A nanobody against the chaperone NapD

An arginine on one helix of our target, the chaperone NapD from Saccharophagus degradans, offers a binder two things at once: a positive tip to pair with and a hydrocarbon stem to lean on. Around it lie a lysine, several nonpolar residues, and loops carrying an asparagine and a glutamate.

Here is the target: MIQIQQAQEPVHITSFILLVQHGFAEKILRAYANNPDIEICQTEQPEKLLVLAEAEDTQRIRDYMDEFAATEGVISTTLVYHHAESESALREAL

And here is the starting nanobody: QVQLQESGGGLVQAGGSLRLSCAASGSISSDADWGWYRQAPGKQREFVAISMEDDTLYAGSVKGRFTISRDNAKNTVYLQMNSLEPEDTAVYYCNVDIDGKSYWGQGTQVTVSA

Folding the sequences together gives this model.
């Protein structure tokens, strides 16, 4: 029997703000509702969306930001927070 | 409960076109969201296009080249893919969201050769 221990890979977590054109917020929310690595939340301002993204490395996070920046209706993307958690450090520190 | 079947994938040269279809096994409400997503080797699944009852949205990488459309009477969504590039090579998945539940097809391979 082969045990797979890959659920504990290093995780990169970032948040960034999307400023979107009027009328695009709900469409963007619905387009990403089914992506397990992306969570998009509305803020108090309807044209500002908070994106929480996780990925296996920093380049994937940059790729997400670039993808959003190019997406229909997105005016800007602004990085708010970036954190990388080592699976080894998490196991030791806790 | 709902089964989705994609078709229309295949091998095509760069600059070519393909049309994907996705049919549902049962009647789907007209206000359901239908989507296309794709996953290339070594990458995470990414958004391609979504069709809502009266509106659409595209990923920037495909806007202007791909067109999503739906036929509610046939419970089918389509993706017309023009000006294909090797970077479009991926397994393409159909999705429908019904009452908060997400249903996925098994995917159809699209391969774009240089």
């Amino acid at each position: 029997m082969i045990q797979i221990q890959q659920a504990q890979e290093p995780v990169h977590i970032t948040s960034f703000i999307l400023l979107v054109q009027h009328g695009f917020a709900e469409k963007i929310l619905r387009a990403y509702a089914n992506n397990p690595d992306i969570e998009i939340c509305q803020t108090e301002q309807p044209e500002k969306l908070l994106v929480l993204a996780e990925a296996e490395d920093t380049q994937r996070i940059r790729d997400y930001m670039d993808e959003f920046a190019a997406t229909e209706g997105v005016i800007s993307t602004t990085l708010v927070y970036h954190h990388a958690e080592s699976e080894s450090a998490l196991r030791e520190a806790l | 409960q709902v089964q989705l079947q994609e078709s229309g994938g295949g091998l095509v040269q760069a600059g070519g076109s393909l049309r994907l279809s996705c049919a549902a096994s049962g009647s789907i409400s007209s206000d359901a969201d239908w989507g296309w997503y794709r996953q290339a080797p070594g990458k995470q699944r990414e958004f391609v296009a979504i069709s809502m009852e009266d509106d659409t949205l595209y990923a920037g990488s495909v806007k202007g080249r791909f067109t999503i459309s739906r036929d509610n009477a046939k419970n089918t969504v389509y993706l017309q893919m023009n000006s294909l590039e090797p970077e479009d090579t991926a397994v393409y998945y159909c999705n429908v969201d019904i009452d908060g539940k997400s249903y996925w097809g098994q995917g159809t391979q699209v391969t774009v050769s240089a």

Residues are numbered sequentially along each chain, without an antibody scheme. Every structure and outcome you will meet is computed; none is measured. We compare each mutant with the template, meaning the best design up to that point.

Mutant 1. We begin in the binder's CDR2 with Met52Asp. The methionine rests against the target's Lys27 and Arg30. Predicted affinity decreases sharply, and no reliable complex emerges. An acid beside two bases sounds attractive, but this position probably needs to cover their nonpolar stems, which a short, charged side chain does poorly.

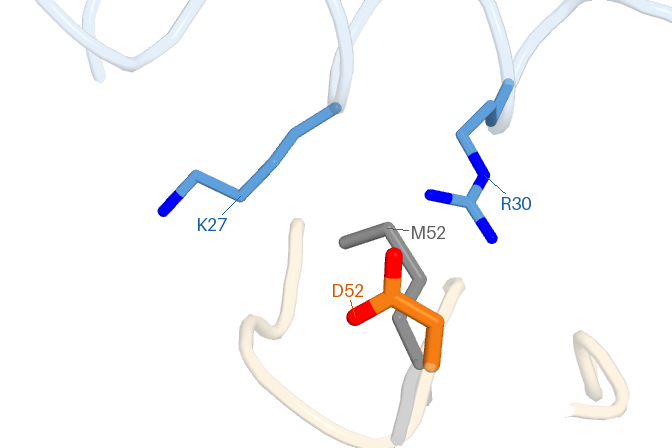
Met52Asp overlaid on the template's pose by Lys27 and Arg30, with the old side chain gray, the new one orange and target residues blue. In every panel, a dashed line is a polar contact in that particular model; the text counts only contacts that most of the models share.

Mutant 2. Met52Phe puts a ring in place of that same methionine against Lys27 and Arg30. The result is a decrease in predicted affinity. Phenylalanine still touches both target residues, so the contacts alone don't explain it; perhaps a broad, rigid ring fits their stems less comfortably.

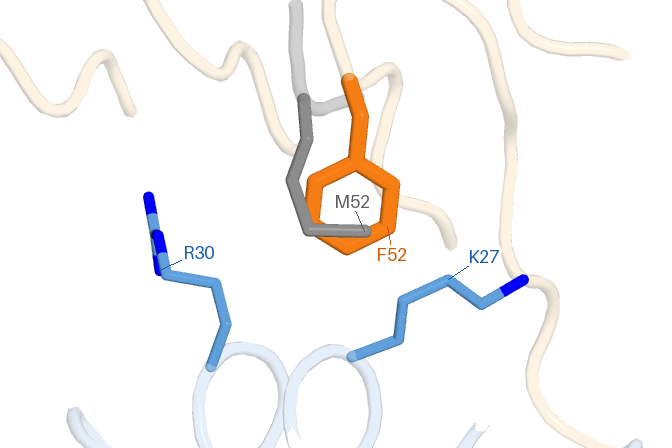
Met52Phe with the target's Lys27 and Arg30.

Mutant 3. Further along CDR2 comes Tyr58Arg. The tyrosine's backbone hydrogen-bonds to the target's Glu72. Predicted affinity holds about level, and the template keeps its tyrosine. Arginine preserves the bond and adds a salt bridge to Glu72, which may earn little because water competes for both charges.

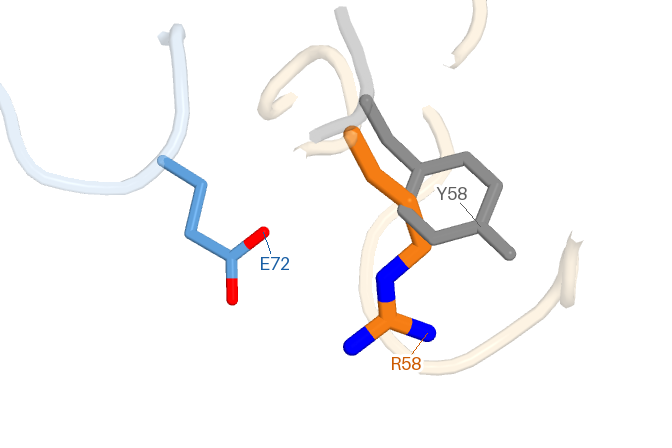
Tyr58Arg with the target's Glu72.

Mutant 4. Asp54Ser changes a CDR2 residue that has no lasting contact with NapD. Predicted affinity decreases steeply, leaving no trustworthy binding arrangement. There is no lost contact to blame. The aspartate may shape the loop, or supply negative charge near a basic stretch of the target.

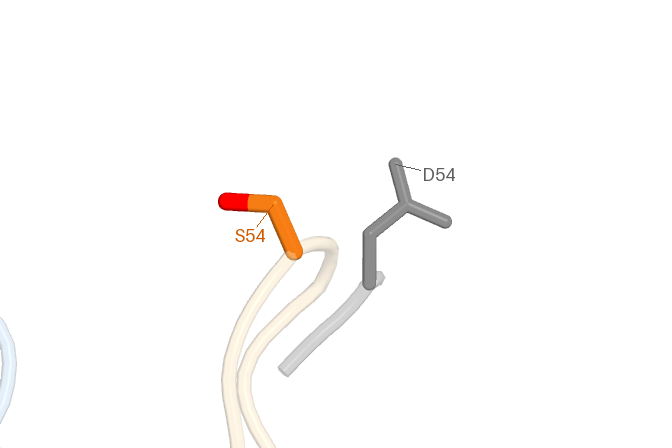
Asp54Ser overlaid on the template's pose, with no target residue near enough to draw.

Mutant 5. Now to CDR3 and Asp97Leu, where the aspartate only grazes the target's Asn34. Predicted affinity increases, and this mutant becomes the template. The leucine just brushes the target's Arg30 and Ala33, while the binder's Asn95 now packs against Asn34. Removing a charge from the rim plausibly lets the neighboring surfaces settle together.

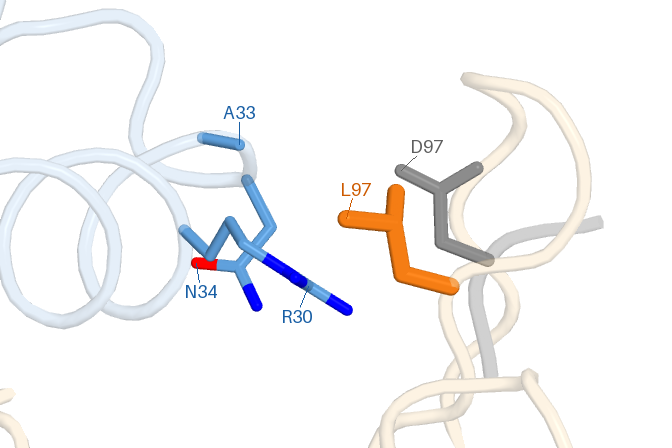
Asp97Leu with the target's Arg30, Ala33 and Asn34.

Mutant 6. With Leu97 in place, we take Asp33Asn in CDR1. The binder's aspartate forms a salt bridge with the target's Arg30. We see a large decrease in predicted affinity, and the complex can no longer be modelled with confidence. Asparagine has nearly the same shape, so the missing charge is the likely cause.

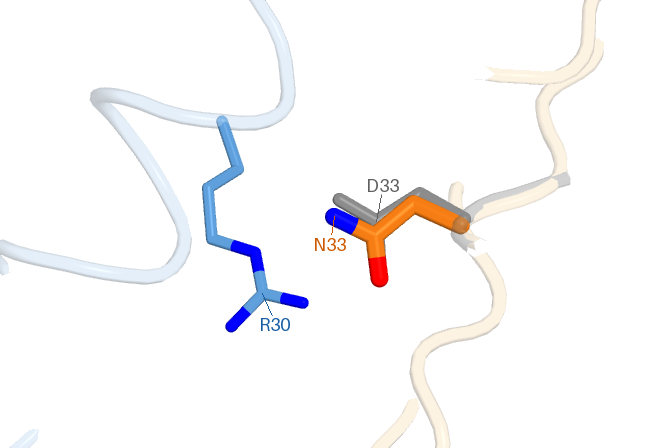
Asp33Asn overlaid on the template's pose by the target's Arg30.

Mutant 7. Leu57Ile alters a CDR2 residue nestled among the target's Phe24, Lys27, Ile28 and Glu72. Although the two side chains are isomers, predicted affinity decreases greatly, and the docking becomes uncertain. Isoleucine branches next to the backbone, and may be unable to fill the space that leucine's forked tip reaches.

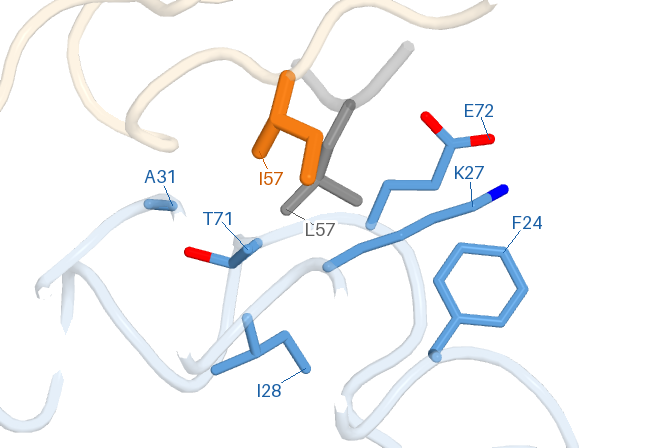
Leu57Ile with the target's Phe24, Lys27, Ile28, Ala31, Thr71 and Glu72.

Mutant 8. In CDR3, Ser102Arg replaces a serine that, in this template, lightly touches the target's Asn34. Predicted affinity decreases. The arginine hydrogen-bonds to the backbone of the target's Arg30 and Ala33, and the binder's Gly100 gains a backbone bond to Asn34. But the binder's Tyr37 loses its hold on Asn34, and Tyr58 loses its backbone-to-backbone bond with Glu72. The new bonds seem to come at the expense of better ones.

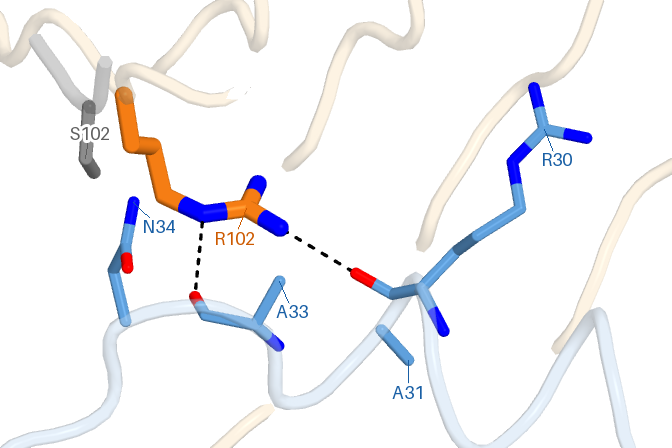
Ser102Arg with the target's Arg30, Ala31, Ala33 and Asn34.

Mutant 9. Back in CDR2, Thr56Asn exchanges a residue in glancing contact with the target's Lys27 and Glu72. Predicted affinity is essentially unchanged, so threonine stays. Asparagine skims only Lys27, which suggests that neither side chain contributes much.

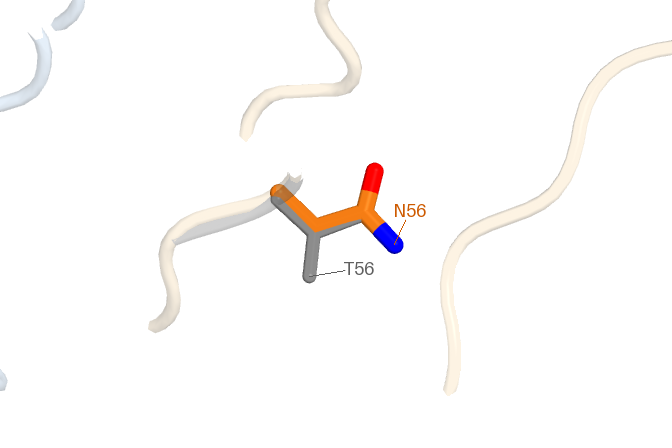
Thr56Asn, with no target residue near enough to draw.

Mutant 10. Asp33Ser puts a small hydroxyl where the binder's aspartate pairs with the target's Arg30. The decrease in predicted affinity is severe, with no dependable placement of the nanobody. As with asparagine, the ability to hydrogen-bond apparently cannot stand in for a negative charge.

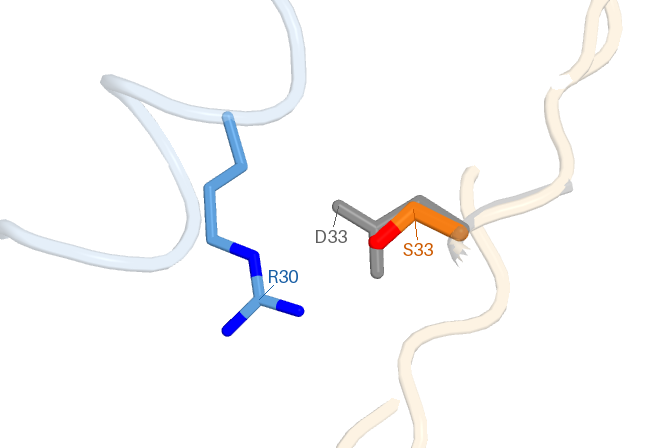
Asp33Ser overlaid on the template's pose by the target's Arg30.

Mutant 11. Next is Tyr58Gln. In the current template the tyrosine makes two hydrogen bonds to the target's Glu72, both through its own backbone. Predicted affinity decreases markedly. Glutamine loses both and merely grazes the target's Thr71. Elsewhere, the binder's Tyr37 lets go of Asn34, its Ser102 bonds to Asn34, and its Gln44 trades packing for a hydrogen bond at the target's Tyr64. The side chain at 58 probably helps position the backbone, a job the longer arginine could manage.

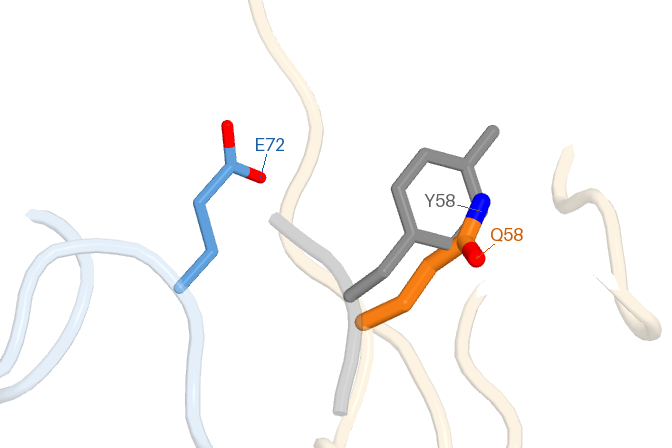
Tyr58Gln with the target's Glu72.

Mutant 12. Tyr58Ala trims that tyrosine to a methyl group, keeping the backbone atoms that bond to Glu72. Again predicted affinity decreases by a wide margin. Alanine makes no stable contact, and packing is lost between the binder's Tyr37, Gln44 and Leu57 and the target's Asn34, Tyr64 and Glu72, respectively. Even a contact made through the backbone, it seems, can need a large side chain behind it.

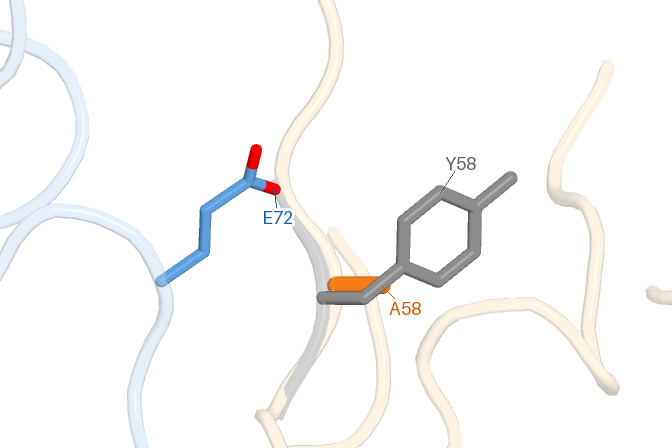
Tyr58Ala with the target's Glu72.

Mutant 13. Asn95Gly removes a CDR3 side chain that both hydrogen-bonds to the target's Asn34 and packs against it. A steep decrease in predicted affinity follows, with no convincing complex. The pairing of the two amides is probably important, though glycine may also loosen the base of the loop.

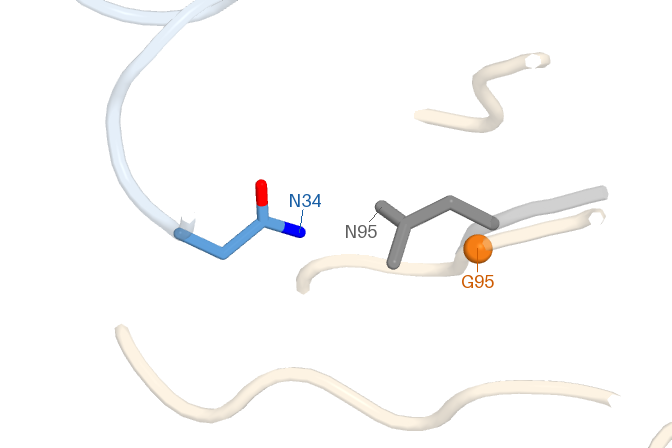
Asn95Gly with the target's Asn34.

Mutant 14. Ile50Val shortens, by one carbon, a CDR2 residue lying against the target's Arg30 and Ala31. Predicted affinity decreases heavily, and the nanobody finds no clear position. Because Ala31 is so small, the binder presumably has to supply the reach, and valine may leave a gap.

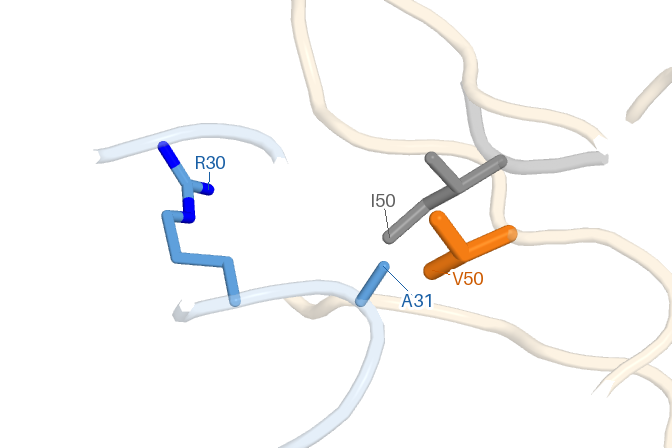
Ile50Val with the target's Arg30 and Ala31.

Mutant 15. Ile50Met offers Arg30 and Ala31 a longer, unbranched chain in place of the isoleucine. Predicted affinity decreases, though less than with valine. Methionine reaches both target residues, but the binder's Asn95 stops packing against Asn34. Reach may therefore be only part of the requirement, with isoleucine's compact shape providing the rest.

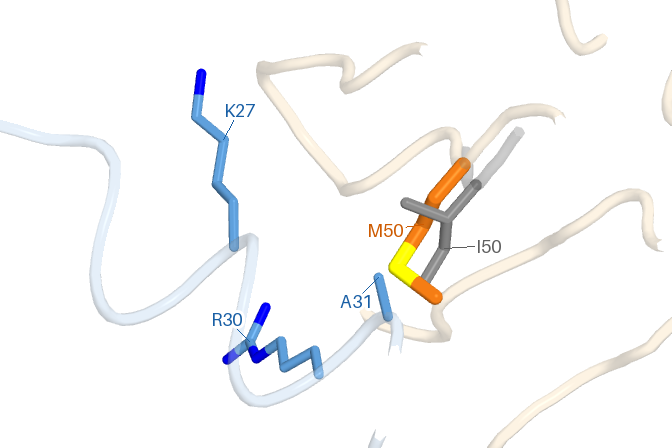
Ile50Met with the target's Lys27, Arg30 and Ala31.

Mutant 16. Asp33Ala takes away the binder's carboxylate facing the target's Arg30. For this mutant, predicted affinity decreases drastically. The nanobody is modelled in a different orientation, with the new alanine against the target's Val80. Taken with asparagine and serine, this suggests that the salt bridge anchors the original pose.

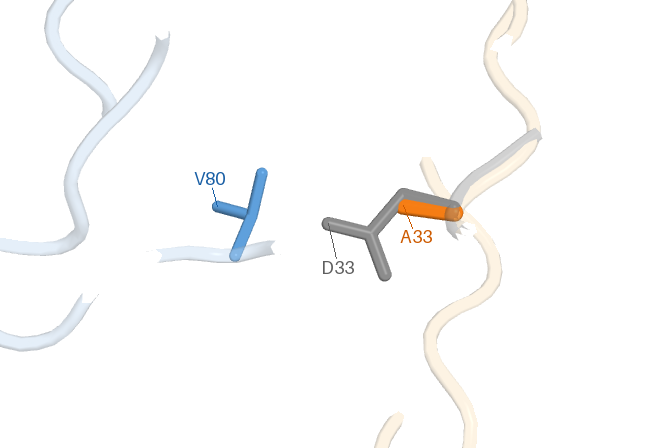
Asp33Ala by the target's Val80, with the template overlaid on the mutant's pose.

Mutant 17. Leu57Gly strips away the side chain seated among the target's Phe24, Lys27, Ile28 and Glu72. The outcome is a major decrease in predicted affinity, without a credible binding mode. Glycine likely leaves this largely nonpolar patch uncovered and makes CDR2 more flexible.

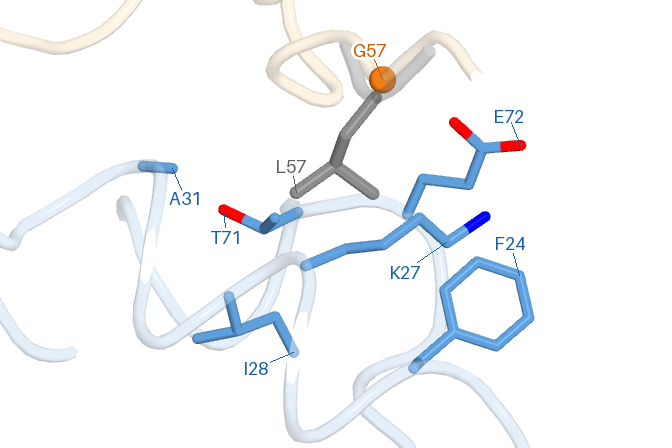
Leu57Gly overlaid on the template's pose by the target's Phe24, Lys27, Ile28, Ala31, Thr71 and Glu72.

Mutant 18. Met52Leu revisits the methionine lying against the target's Lys27 and Arg30. Predicted affinity increases, and we carry the replacement forward. Leucine packs only against Arg30, so added contact is not the explanation. It may suit the arginine's stem by being nonpolar, less flexible than methionine and less bulky than phenylalanine.

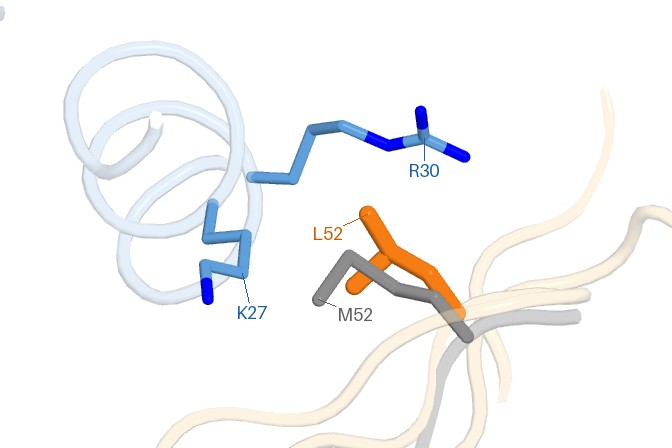
Met52Leu with the target's Lys27 and Arg30.

The best design overall is thus Met52Leu + Asp97Leu. Its predicted affinity is far above that of the starting nanobody, although confidence in the modelled interface is only moderate.

Its sequence is: QVQLQESGGGLVQAGGSLRLSCAASGSISSDADWGWYRQAPGKQREFVAISLEDDTLYAGSVKGRFTISRDNAKNTVYLQMNSLEPEDTAVYYCNVLIDGKSYWGQGTQVTVSA

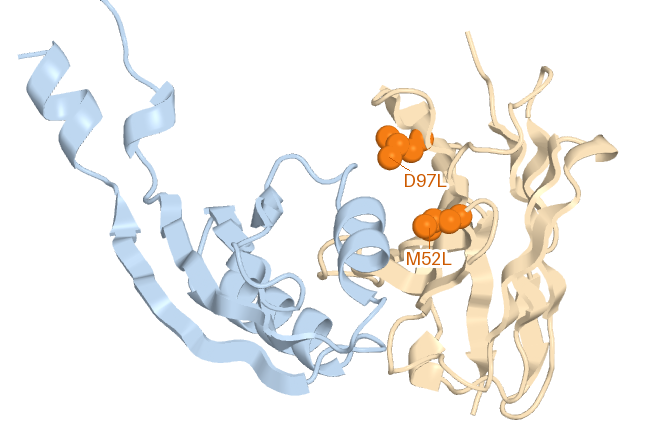
The final complex, with the target pale blue, the binder pale orange and the side chains that differ from the start as orange spheres.

So what does NapD want from a binder? At the target's Arg30, the predictions favor a negative charge from binder position 33, with aliphatic packing from isoleucine at 50 and leucine at 52. The patch around the target's Phe24 and Ile28 favors leucine at 57. The target's Glu72 takes backbone bonds from position 58, supported by a large side chain, tyrosine or arginine. The target's Asn34 favors asparagine at 95, and nearby, leucine is preferred to aspartate at 97.

The binder's Asp55 and Lys63 also form modelled salt bridges with Lys27 and Glu72, and its Tyr37 and Trp104 flank Asn34, but none of these is varied here. Position 56 accepts either threonine or asparagine.

The predictions argue against neutralizing the binder's Asp33, shrinking or reshaping its Ile50 and Leu57, putting an acid or a ring at 52, using glutamine or alanine at 58, or placing glycine at 95 or arginine at 102. They also favor keeping Asp54, even though it makes no lasting contact. On this surface, they reward closely fitting side chains around the existing charge pair more than extra polar bonds.